A histidine in a loop of the target is the most distinctive feature of this site: its ring sits at one edge of the interface, where several binder side chains gather. The target is a dihydrofolate reductase from a Bacteroidales bacterium, an enzyme that makes tetrahydrofolate, and the binder is a 63-residue minibinder. Every structure and every binding effect described here was computed, and none was measured in a laboratory.

Target sequence: MIINNLAMIVAIAKNGAIGRKNELLWHIPEDLKYFKETTSGHPVIMGWNTWLSLPKKPLPNRTNIIISYENQCLEGCIVFNNIKDCLEYVKTQDTTCFIMGGASIYKQLIDYTNRLYITWIDEACYDADVFFPIEKIEEFSLVSTKNMYSEKTKLMLSFNIYER

Starting binder sequence: DKKYAYKELLELFENGNMEYEKIADIFKKYGYSEEELIYAEILYDFWKDGEPELVALFIASLR

The two are predicted to dock like this:
């Protein structure tokens, strides 16, 4: 069942790559700014490894929701140890909740997701080992696109929004 | 080698000393190329624009 206020936000290379073992593939300032502007004021949902990767915890101006299958108690955050309880919480919210990763969380939640905020990076990464389930994007319709050239990184970007 | 830069960059950020030359010196210390010094420009620009969240996120992306 698709939840009408559940979204994903992710940057993806042409071949579906989102990472290589504990590393982001690209350091793109325009995408980081887009992430901040898009998610500020909204709940963000992440897995434990994504939480650990944050340089400062929690992300400010956002309800931080962590899915962790270990018993975790985190001040200033909401922790769920299963998907079902997290999704029931999302249904109670009057605003969009954004899934921000990682790959396991994207794969587990995409079938419930109404909207995708995808930054397409016009480059492939063939040595990546972490991927977004890009075959699922065919189930959505493109409703917005904005193209941009990142001068400092020399990368073409497309900020796409998909809905179903 | 490069993977240790983010710790020193975070320390610089936490101390509020994000001057361009200090940022660039850290990148040079950890073996970043001249072309990669664009990352120092990016961090300095975020800092000057009053975007501490973006500073922190960009530093973390360098791990």
């Amino acid at each position: 069942m698709i939840i009408n206020n559940l979204a994903m936000i992710v940057a993806i290379a042409k071949n579906g790559a989102i990472g290589r073992k504990n590393e982001l593939l690209w350091h793109i300032p325009e995408d980081l700014k887009y992430f901040k502007e898009t998610t500020s004021g909204h709940p963000v949902i992440m897995g434990w490894n994504t939480w650990l990767s944050l340089p400062k915890k929690p992300l400010p101006n956002r309800t931080n929701i962590i899915i962790s299958y270990e018993n975790q108690c985190l001040e200033g955050c909401i922790v769920f140890n299963n998907i079902k309880d997290c999704l029931e919480y999302v249904k109670t919210q009057d605003t969009t909740c954004f899934i921000m990763g990682g790959a396991s969380i994207y794969k587990q939640l995409i079938d419930y997701t109404n909207r995708l905020y995808i930054t397409w990076i016009d480059e492939a990464c063939y040595d990546a080992d972490v991927f977004f389930p890009i075959e699922k994007i065919e189930e959505f319709s493109l409703v917005s696109t904005k193209n941009m050239y990142s001068e400092k990184t020399k990368l073409m970007l497309s900020f796409n929004i998909y809905e179903r | 080698d490069k993977k240790y830069a983010y710790k020193e960059l975070l320390e610089l950020f936490e101390n509020g000393n994000m001057e361009y030359e200090k940022i660039a010196d850290i990148f040079k210390k950890y073996g970043y190329s001249e072309e990669e010094l664009i990352y120092a420009e990016i961090l300095y620009d975020f800092w000057k624009d009053g975007e501490p969240e973006l500073v922190a996120l960009f530093i973390a992306s360098l791990r």

That histidine is the target's His27. In the starting design it was met by the binder's Tyr39 on helix 3 and by Phe58, Ser61 and Leu62 on helix 4. Next to it, the target helix carrying Pro29, Leu32, Lys33, Phe35 and Lys36 lay against binder helices 3 and 4. A target loop with Pro55 and Lys56 formed another side of the site, and Lys152 sat near helix 3. The surface was therefore greasy in patches and rich in positive charge. In each trial, mutations were made to the current lead, which at first was the starting design.

## Trial 1: Leu54Asn + Ser61Lys

Leu54Asn and Ser61Lys, both on binder helix 4, were predicted to bind far worse together, so the current lead stayed as it was. Leu54 had lain against the target's Leu32, Lys33 and Lys36. Ser61 had touched Leu24 and hydrogen-bonded to His27 through both its backbone and its side chain. The variant could not be placed reliably on the target, so its new contacts are unknown. One likely reason is that polar asparagine was a poor replacement for leucine beside Leu32.

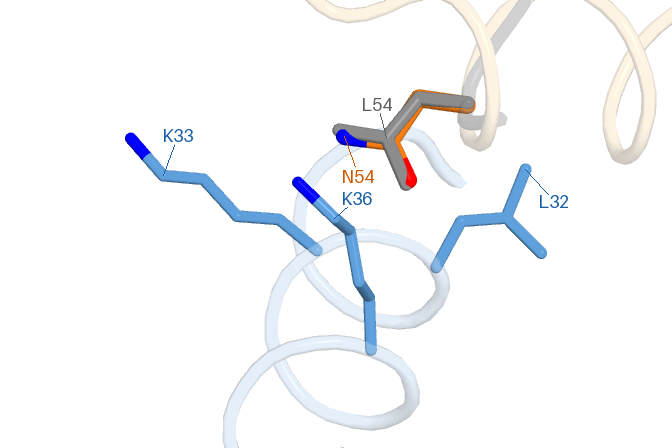
Leu54Asn modelled on the earlier pose, with the old side chain in gray, the new one in orange, and the target's Leu32, Lys33 and Lys36 in blue. In every panel, a dashed line is a polar contact in that particular model; the discussion ignores those that don't recur across predictions.

## Trial 2: Ile42Trp + Leu54His

With Ile42Trp on helix 3 and Leu54His on helix 4, the design ranked far lower than the current lead, and neither mutation was kept. Ile42 had rested on the target's Pro29 and Lys152, while Leu54 had covered Leu32, Lys33 and Lys36. Again the model gave no trustworthy placement, so there are no new contacts to compare. Tryptophan is much larger than isoleucine and may not have fitted the same space, though the histidine could equally have been at fault.

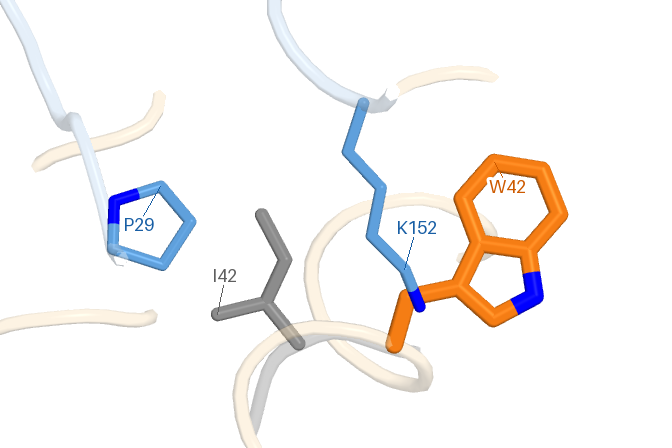
Ile42Trp modelled on the earlier pose, near the target's Pro29 and Lys152.

## Trial 3: Phe46Tyr + Ala56Gln

Phe46Tyr on helix 3 and Ala56Gln on helix 4 were expected to reduce affinity by a large margin, and the current lead was unchanged. Phe46 had packed against the target's Pro29. Tyr46 kept that contact and added a side-chain hydrogen bond to the backbone of Pro29. Gln56 still met Pro55, as the alanine had, and reached Lys56 too. The one loss was the contact between the binder's Leu57 and Pro55. These contacts do not explain so large a drop.

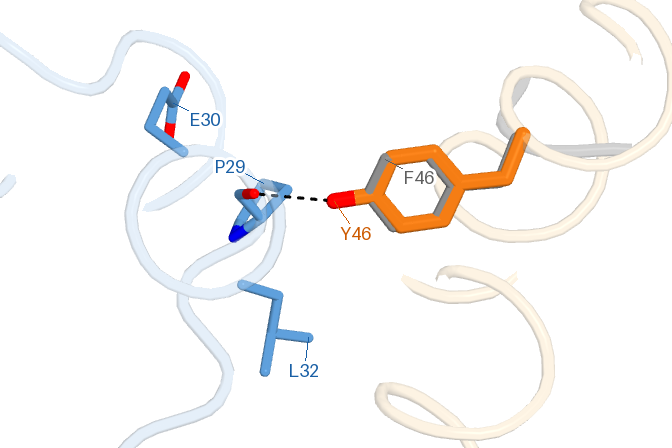
Phe46Tyr beside the target's Pro29, Glu30 and Leu32.

## Trial 4: Glu51Ala + Leu57Met

Glu51Ala, in the loop before helix 4, and Leu57Met, on that helix, gave a design that ranked far lower, so both were dropped. Glu51 had formed a salt bridge with the target's Lys36; Ala51 could only touch it. Leu57 had covered Leu32, Phe35 and Pro55, but Met57 held only Pro55. Elsewhere, Tyr39 lost His27 and Asp45 lost its salt bridge with Lys152, while Phe46 gained Leu32. The missing negative charge opposite Lys36 probably contributed, but the trial does not separate it from the methionine.

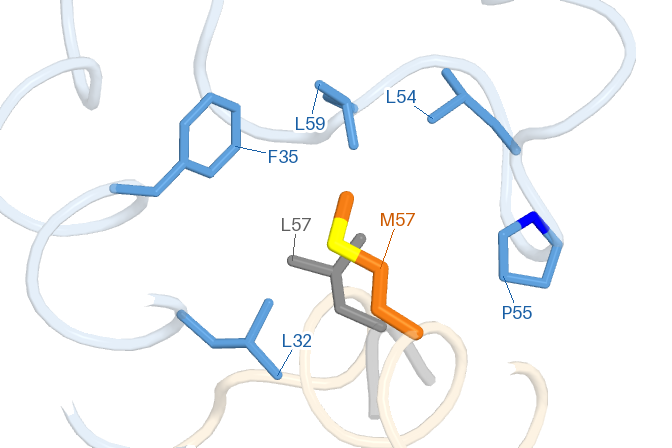
Leu57Met near the target's Leu32, Phe35, Leu54, Pro55 and Leu59.

## Trial 5: Ile38Val + Leu62Phe

Ile38Val on helix 3 and Leu62Phe near the end of helix 4 were predicted to bind better than the current lead. Both were carried forward. Val38 kept the isoleucine's contact with the target's Lys152, and Phe62 kept the leucine's contact with His27. Ala56 and Leu57 lost their contacts with Pro55, so the gain did not come from a longer list of contacts. Phenylalanine may have suited the histidine ring better because it is aromatic, but the two mutations were not tested apart.

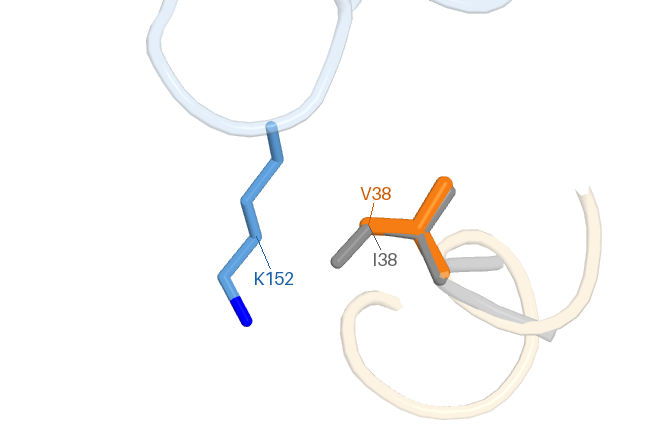
Ile38Val beside the target's Lys152.

## Trial 6: Phe13Asp + Leu54Trp

Phe13Asp on helix 1 and Leu54Trp on helix 4 ranked far lower together, and the current lead stayed in place. Phe13 had packed on the target's Lys56, and Asp13 replaced that contact with a salt bridge. Trp54 kept Leu32 and Lys36, lost Lys33, and spread to Phe35, Leu59, Pro60 and Arg62. The whole binder shifted, however: Tyr39 left His27 for Pro29 and Glu30, and both Val38 and Glu41 lost Lys152. Tryptophan's bulk may have forced the move.

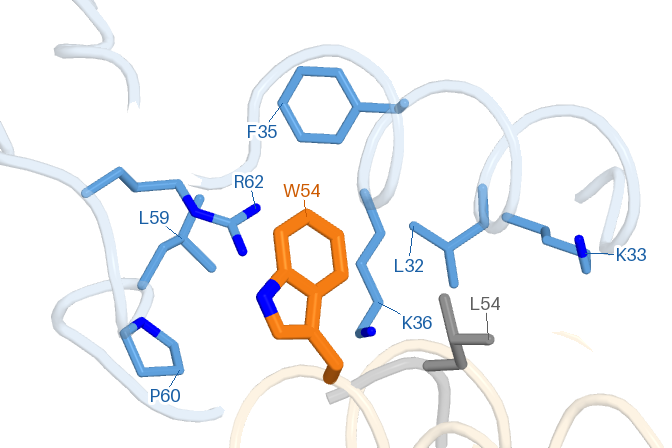
Leu54Trp among the target's Leu32, Lys33, Phe35, Lys36, Leu59, Pro60 and Arg62.

## Trial 7: Phe58Val + Ser61Met

The pair Phe58Val and Ser61Met, both on helix 4, was expected to reduce affinity, so neither was kept. Phe58 had filled the space against the target's His27 and Leu32, whereas Val58 made only slight contact with Leu32. Met61 still touched His27 but lost Leu24 and both of the serine's hydrogen bonds to His27. Tyr39 and Phe62 also came away from that histidine. Valine was probably too short to do the work of phenylalanine here, and the lost hydrogen bonds may have added to the cost.

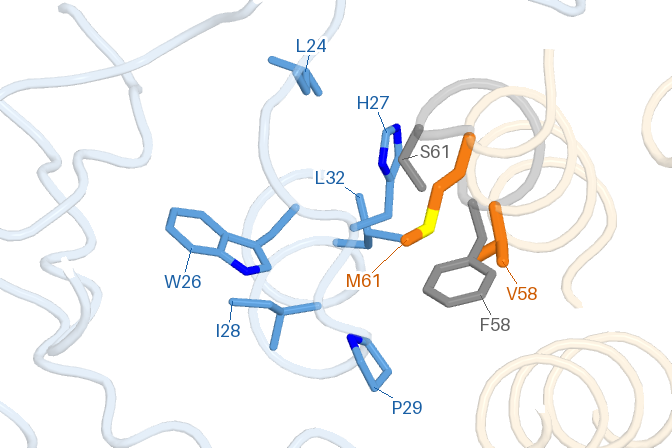
Phe58Val and Ser61Met near the target's Leu24, Trp26, His27, Ile28, Pro29 and Leu32.

## Trial 8: Asp45Glu + Arg63Asn

Asp45Glu on helix 3 and Arg63Asn at the binder's last residue left the predicted ranking about level, and the current lead was retained without them. Glu45 kept the salt bridge that Asp45 had made with the target's Lys152. Arg63 had packed on Ser53; Asn63 lost that contact and only grazed Asn22 and Glu23. The likely reason for so little change is that the first mutation preserved the negative charge facing Lys152.

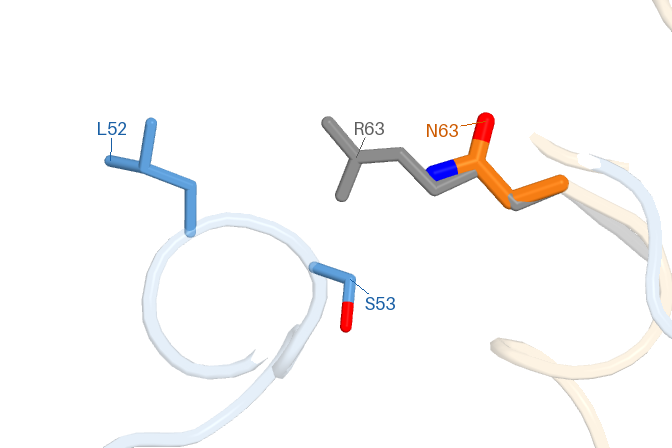
Arg63Asn near the target's Leu52 and Ser53.

## Trial 9: Leu10Val + Ser61Thr

Leu10Val on helix 1 and Ser61Thr on helix 4 ranked higher than the current lead, and both became part of it. Val10 sat firmly on the target's Pro55, which Leu10 had only skimmed. Thr61 kept everything the serine had: contact with Leu24 and His27, and hydrogen bonds to His27 from both backbone and side chain. Tyr6 also gained a side-chain hydrogen bond to the backbone of Ser53, while Ala56 and Ile59 met Pro55. Threonine keeps the hydroxyl and adds a little greasy bulk, which may have helped, but the credit cannot be divided.

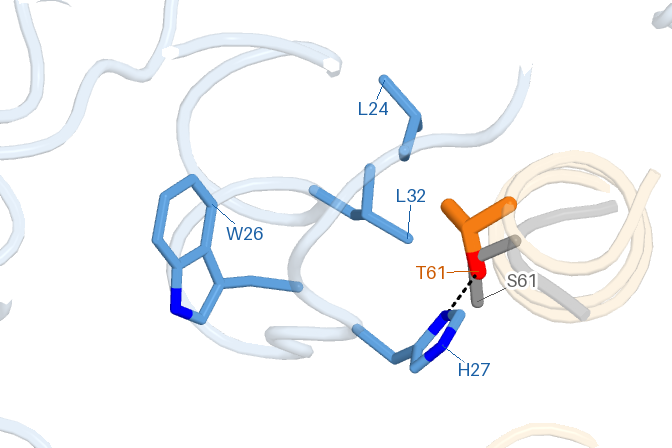
Ser61Thr beside the target's Leu24, Trp26, His27 and Leu32.

## Trial 10: Ile42Thr + Phe46Gln

Ile42Thr and Phe46Gln, both on helix 3, were predicted to bind worse than the current lead, which went forward without them. Ile42 had touched the target's Pro29 and Lys152; Thr42 kept only Pro29. Phe46 had packed on Pro29 and Lys33, but Gln46 was left with a faint contact to Pro29. Glu41 lost its salt bridge with Lys152, and Leu54 lost Leu32 and Lys33. Two more polar side chains probably made a weaker greasy contact with Pro29.

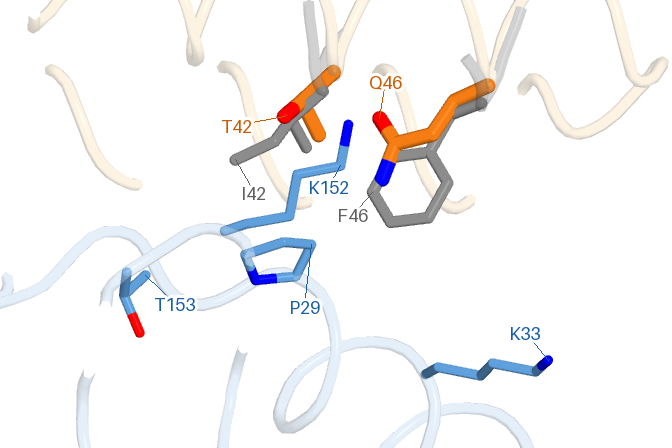
Ile42Thr and Phe46Gln near the target's Pro29, Lys33, Lys152 and Thr153.

## Trial 11: Glu53Asp + Ile59Val

Glu53Asp and Ile59Val, two conservative changes on helix 4, produced a design that ranked far lower, and the current lead did not change. Glu53 had packed on the target's Lys36 and Pro60 and formed a salt bridge with Arg62. Asp53 kept the packing but paired with Lys36 instead. Val59 still met Pro55, as the isoleucine had. Aspartate is shorter than glutamate and may not have reached Arg62, though this modest change in contacts hardly accounts for the size of the drop.

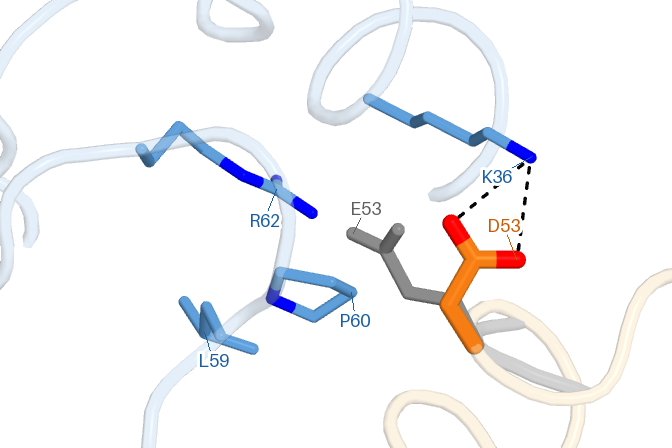
Glu53Asp near the target's Lys36, Leu59, Pro60 and Arg62.

## Trial 12: Glu53Ile + Thr61Asp

Together, Glu53Ile and Thr61Asp on helix 4 were expected to reduce affinity greatly, so both were discarded. Glu53 had rested on the target's Lys36 and Pro60 and paired with Arg62. Thr61 had packed on Leu24 and His27 while hydrogen-bonding to His27 from its backbone and its side chain. The model could not settle the variant on the target, so what replaced these contacts is unknown. Isoleucine has no charge to offer Arg62, which is one plausible cause, but the aspartate may also have done harm.

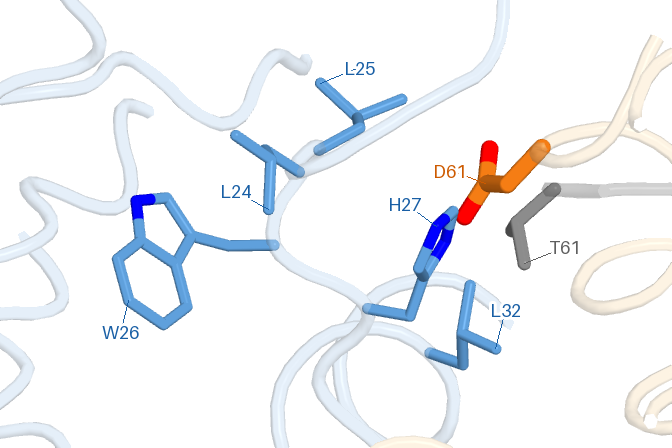
Thr61Asp near the target's Leu24, Leu25, Trp26, His27 and Leu32.

## Trial 13: Tyr39Trp + Phe62Leu

Tyr39Trp on helix 3 and Phe62Leu on helix 4 ranked lower than the current lead and were not kept. Both old side chains had packed on the target's His27, and both new ones did so as well. Thr61 even gained a contact with Leu32. The contacts therefore do not show why the prediction worsened. Phe62Leu did restore the starting design's residue and remove an aromatic ring beside His27, which may have mattered.

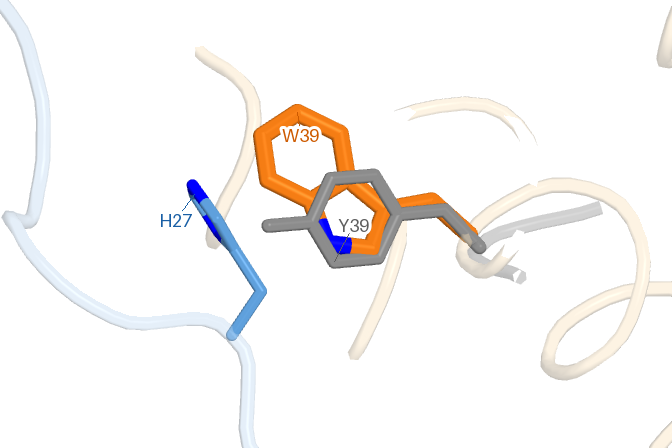
Tyr39Trp beside the target's His27.

## Trial 14: Val38Ile + Leu57Phe

Val38Ile on helix 3 and Leu57Phe on helix 4 were predicted to bind far worse, leaving the current lead as it was. Ile38, the starting design's residue, touched the target's Lys152 just as valine had. Leu57 had packed on Leu32 and Phe35; Phe57 kept Leu32, lost Phe35, and picked up Leu54, Pro55 and Leu59. Farther away, Tyr6 lost its hydrogen bond to Ser53, Val10 lost Pro55, and Glu41 lost its salt bridge with Lys152. Phenylalanine was perhaps too bulky for the leucine's place.

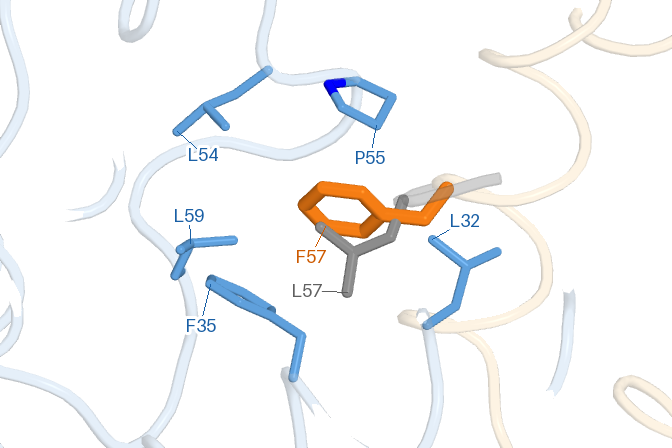
Leu57Phe near the target's Leu32, Phe35, Leu54, Pro55 and Leu59.

## Trial 15: Thr61Val + Phe62Leu

Thr61Val and Phe62Leu, neighbors on helix 4, made a variant that ranked far lower, and neither entered the current lead. Val61 held on to the target's Leu24 and His27, added Leu32, and kept the backbone hydrogen bond to His27. It lost the one that threonine's side chain had made. Leu62 still packed on His27. Valine is close to threonine in size but has no hydroxyl, so the missing side-chain bond is a reasonable suspect, with the change at position 62 a possible partner.

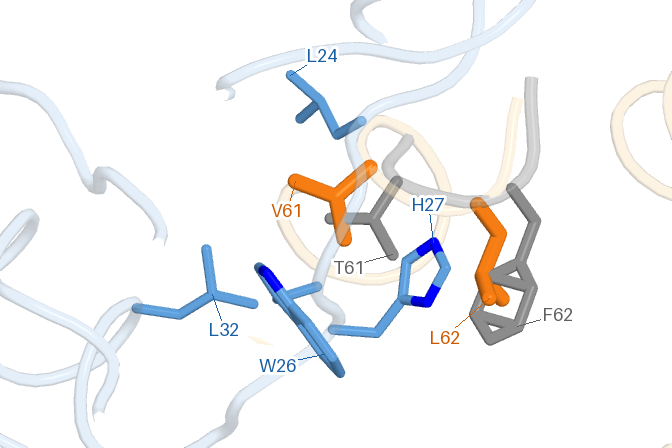
Thr61Val and Phe62Leu near the target's Leu24, Trp26, His27 and Leu32.

## Trial 16: Tyr6Phe + Tyr39Gln

Replacing two tyrosines, Tyr6Phe on helix 1 and Tyr39Gln on helix 3, was expected to reduce affinity by a wide margin. The current lead kept both tyrosines. Tyr6 had made a side-chain hydrogen bond to the backbone of the target's Ser53, and Phe6 had just a marginal contact there. Gln39 still packed on His27. Phenylalanine lacks the hydroxyl needed for that bond, which probably explains part of the loss, but the glutamine was never tested separately.

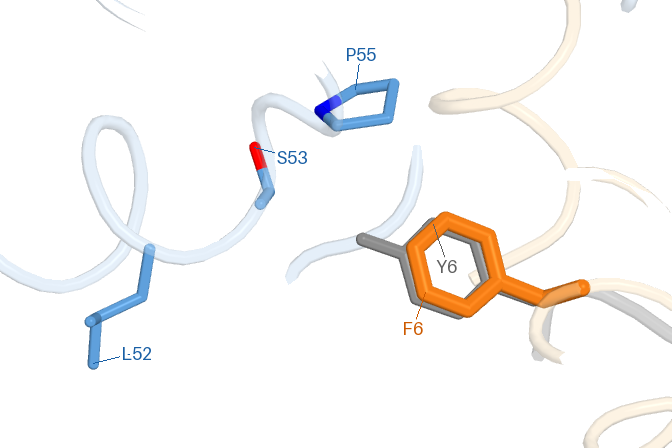
Tyr6Phe near the target's Leu52, Ser53 and Pro55.

## Trial 17: Ala5Val + Phe58Met

Ala5Val on helix 1 and Phe58Met on helix 4 were predicted to bind better, and both joined the current lead. Position 5 had no steady contact with the target before or after. Met58 packed on the target's His27 and Leu32, exactly as phenylalanine had. Ala60 gained contacts with Ser53 and Leu54. Methionine is long and greasy enough to fill the space at position 58, which fits the result, but the contacts do not reveal which mutation brought the gain.

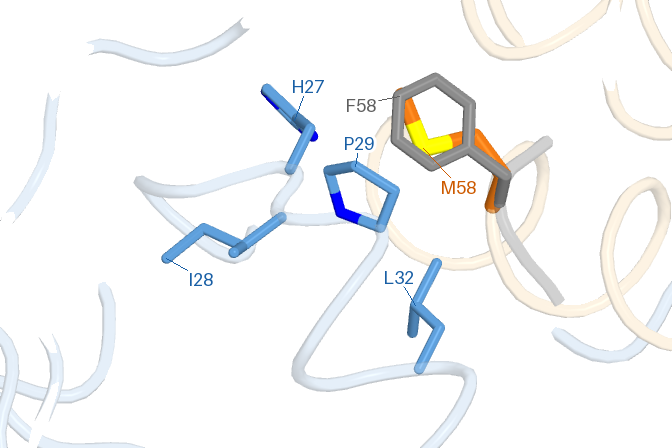
Phe58Met near the target's His27, Ile28, Pro29 and Leu32.

## Trial 18: Tyr39Arg + Ala60Ser

Tyr39Arg on helix 3 and Ala60Ser on helix 4 ranked lower, so the current lead held. Tyr39 had packed on the target's His27, while Arg39 scarcely met it. Ser60 kept the alanine's contacts with Ser53 and Leu54. Phe13 lost Lys56, and Arg63 lost a side-chain hydrogen bond to the backbone of Asn49; Phe46 gained Leu32 and Leu57 gained Leu59. The weaker contact with His27 is the likeliest cause, since arginine swaps an aromatic ring for a charged chain.

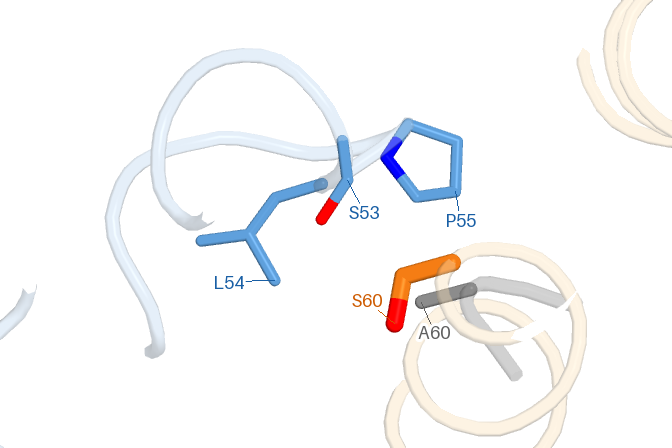
Ala60Ser near the target's Ser53, Leu54 and Pro55.

## Trial 19: Tyr6Pro + Ala56Glu

Tyr6Pro on helix 1 and Ala56Glu on helix 4 were predicted to bind far worse than the current lead, and neither was adopted. Tyr6 had packed on the target's Ser53 and hydrogen-bonded through its side chain to the backbone of Leu52 and Ser53; Pro6 had no steady contact. Ala56 had packed on Pro55. Glu56 turned to Lys56 instead and formed a salt bridge with it. The binder also took up a different pose. Proline has no side-chain hydroxyl to replace the tyrosine's, a likely part of the loss.

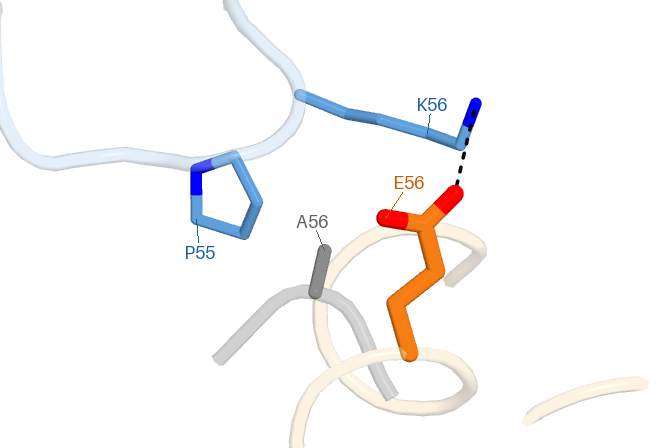
Ala56Glu near the target's Pro55 and Lys56.

## The resulting design

The overall best was the lead from Trial 17, carrying Ala5Val, Leu10Val, Ile38Val, Phe58Met, Ser61Thr and Leu62Phe. It ranked far higher than the starting design, and its interface was modelled with confidence.

Final binder sequence: DKKYVYKELVELFENGNMEYEKIADIFKKYGYSEEELVYAEILYDFWKDGEPELVALMIATFR

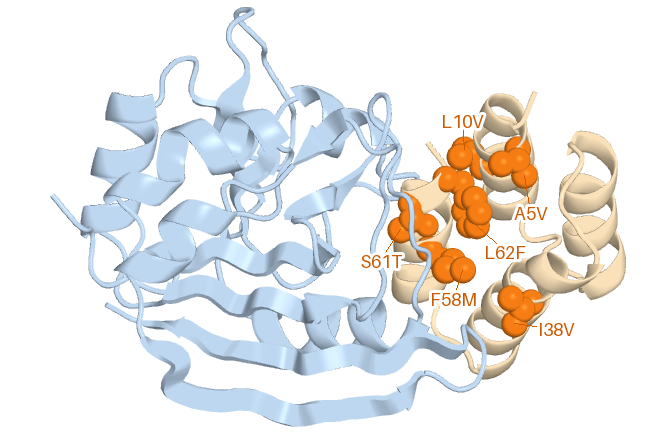
The whole final complex, with the target in pale blue, the binder in pale orange, and the side chains that differ from the start shown as orange spheres.

## What this target wants from a binder

The predictions favored a compact greasy core on helix 4, ringed by negative charge. Leucine did best at positions 54 and 57, against the target's Leu32 and its neighbors. Asparagine, histidine and tryptophan at 54, and methionine and phenylalanine at 57, all came in designs that ranked far lower. At 58, the long, greasy phenylalanine and methionine went with better predictions than short valine. On helix 3, isoleucine at 42 and phenylalanine at 46 were the safest choices beside Pro29.

Around His27, the favored set was tyrosine at 39, threonine at 61 and phenylalanine at 62. Position 61 seemed to need a small side chain with a hydroxyl: lysine, methionine, aspartate and valine all appeared in poorer designs. Tyrosine at 6 was also worth keeping for its side-chain bonds to the target's loop backbone.

The target's lysines and arginine called for acidic partners: Glu41 and Asp45 for Lys152, Glu51 for Lys36, and Glu53 for Arg62. Glutamate seemed to serve as well as aspartate at 45, but the reverse swap at 53 came with a large loss. Extra salt bridges to Lys56, from position 13 or 56, did not rescue the designs that had them, so Phe13 and the small Ala56 are better left alone.

Because every trial changed two residues, these are leanings and not isolated effects. That applies most to valine at 5, 10 and 38, where the contacts say little about how much each one helped.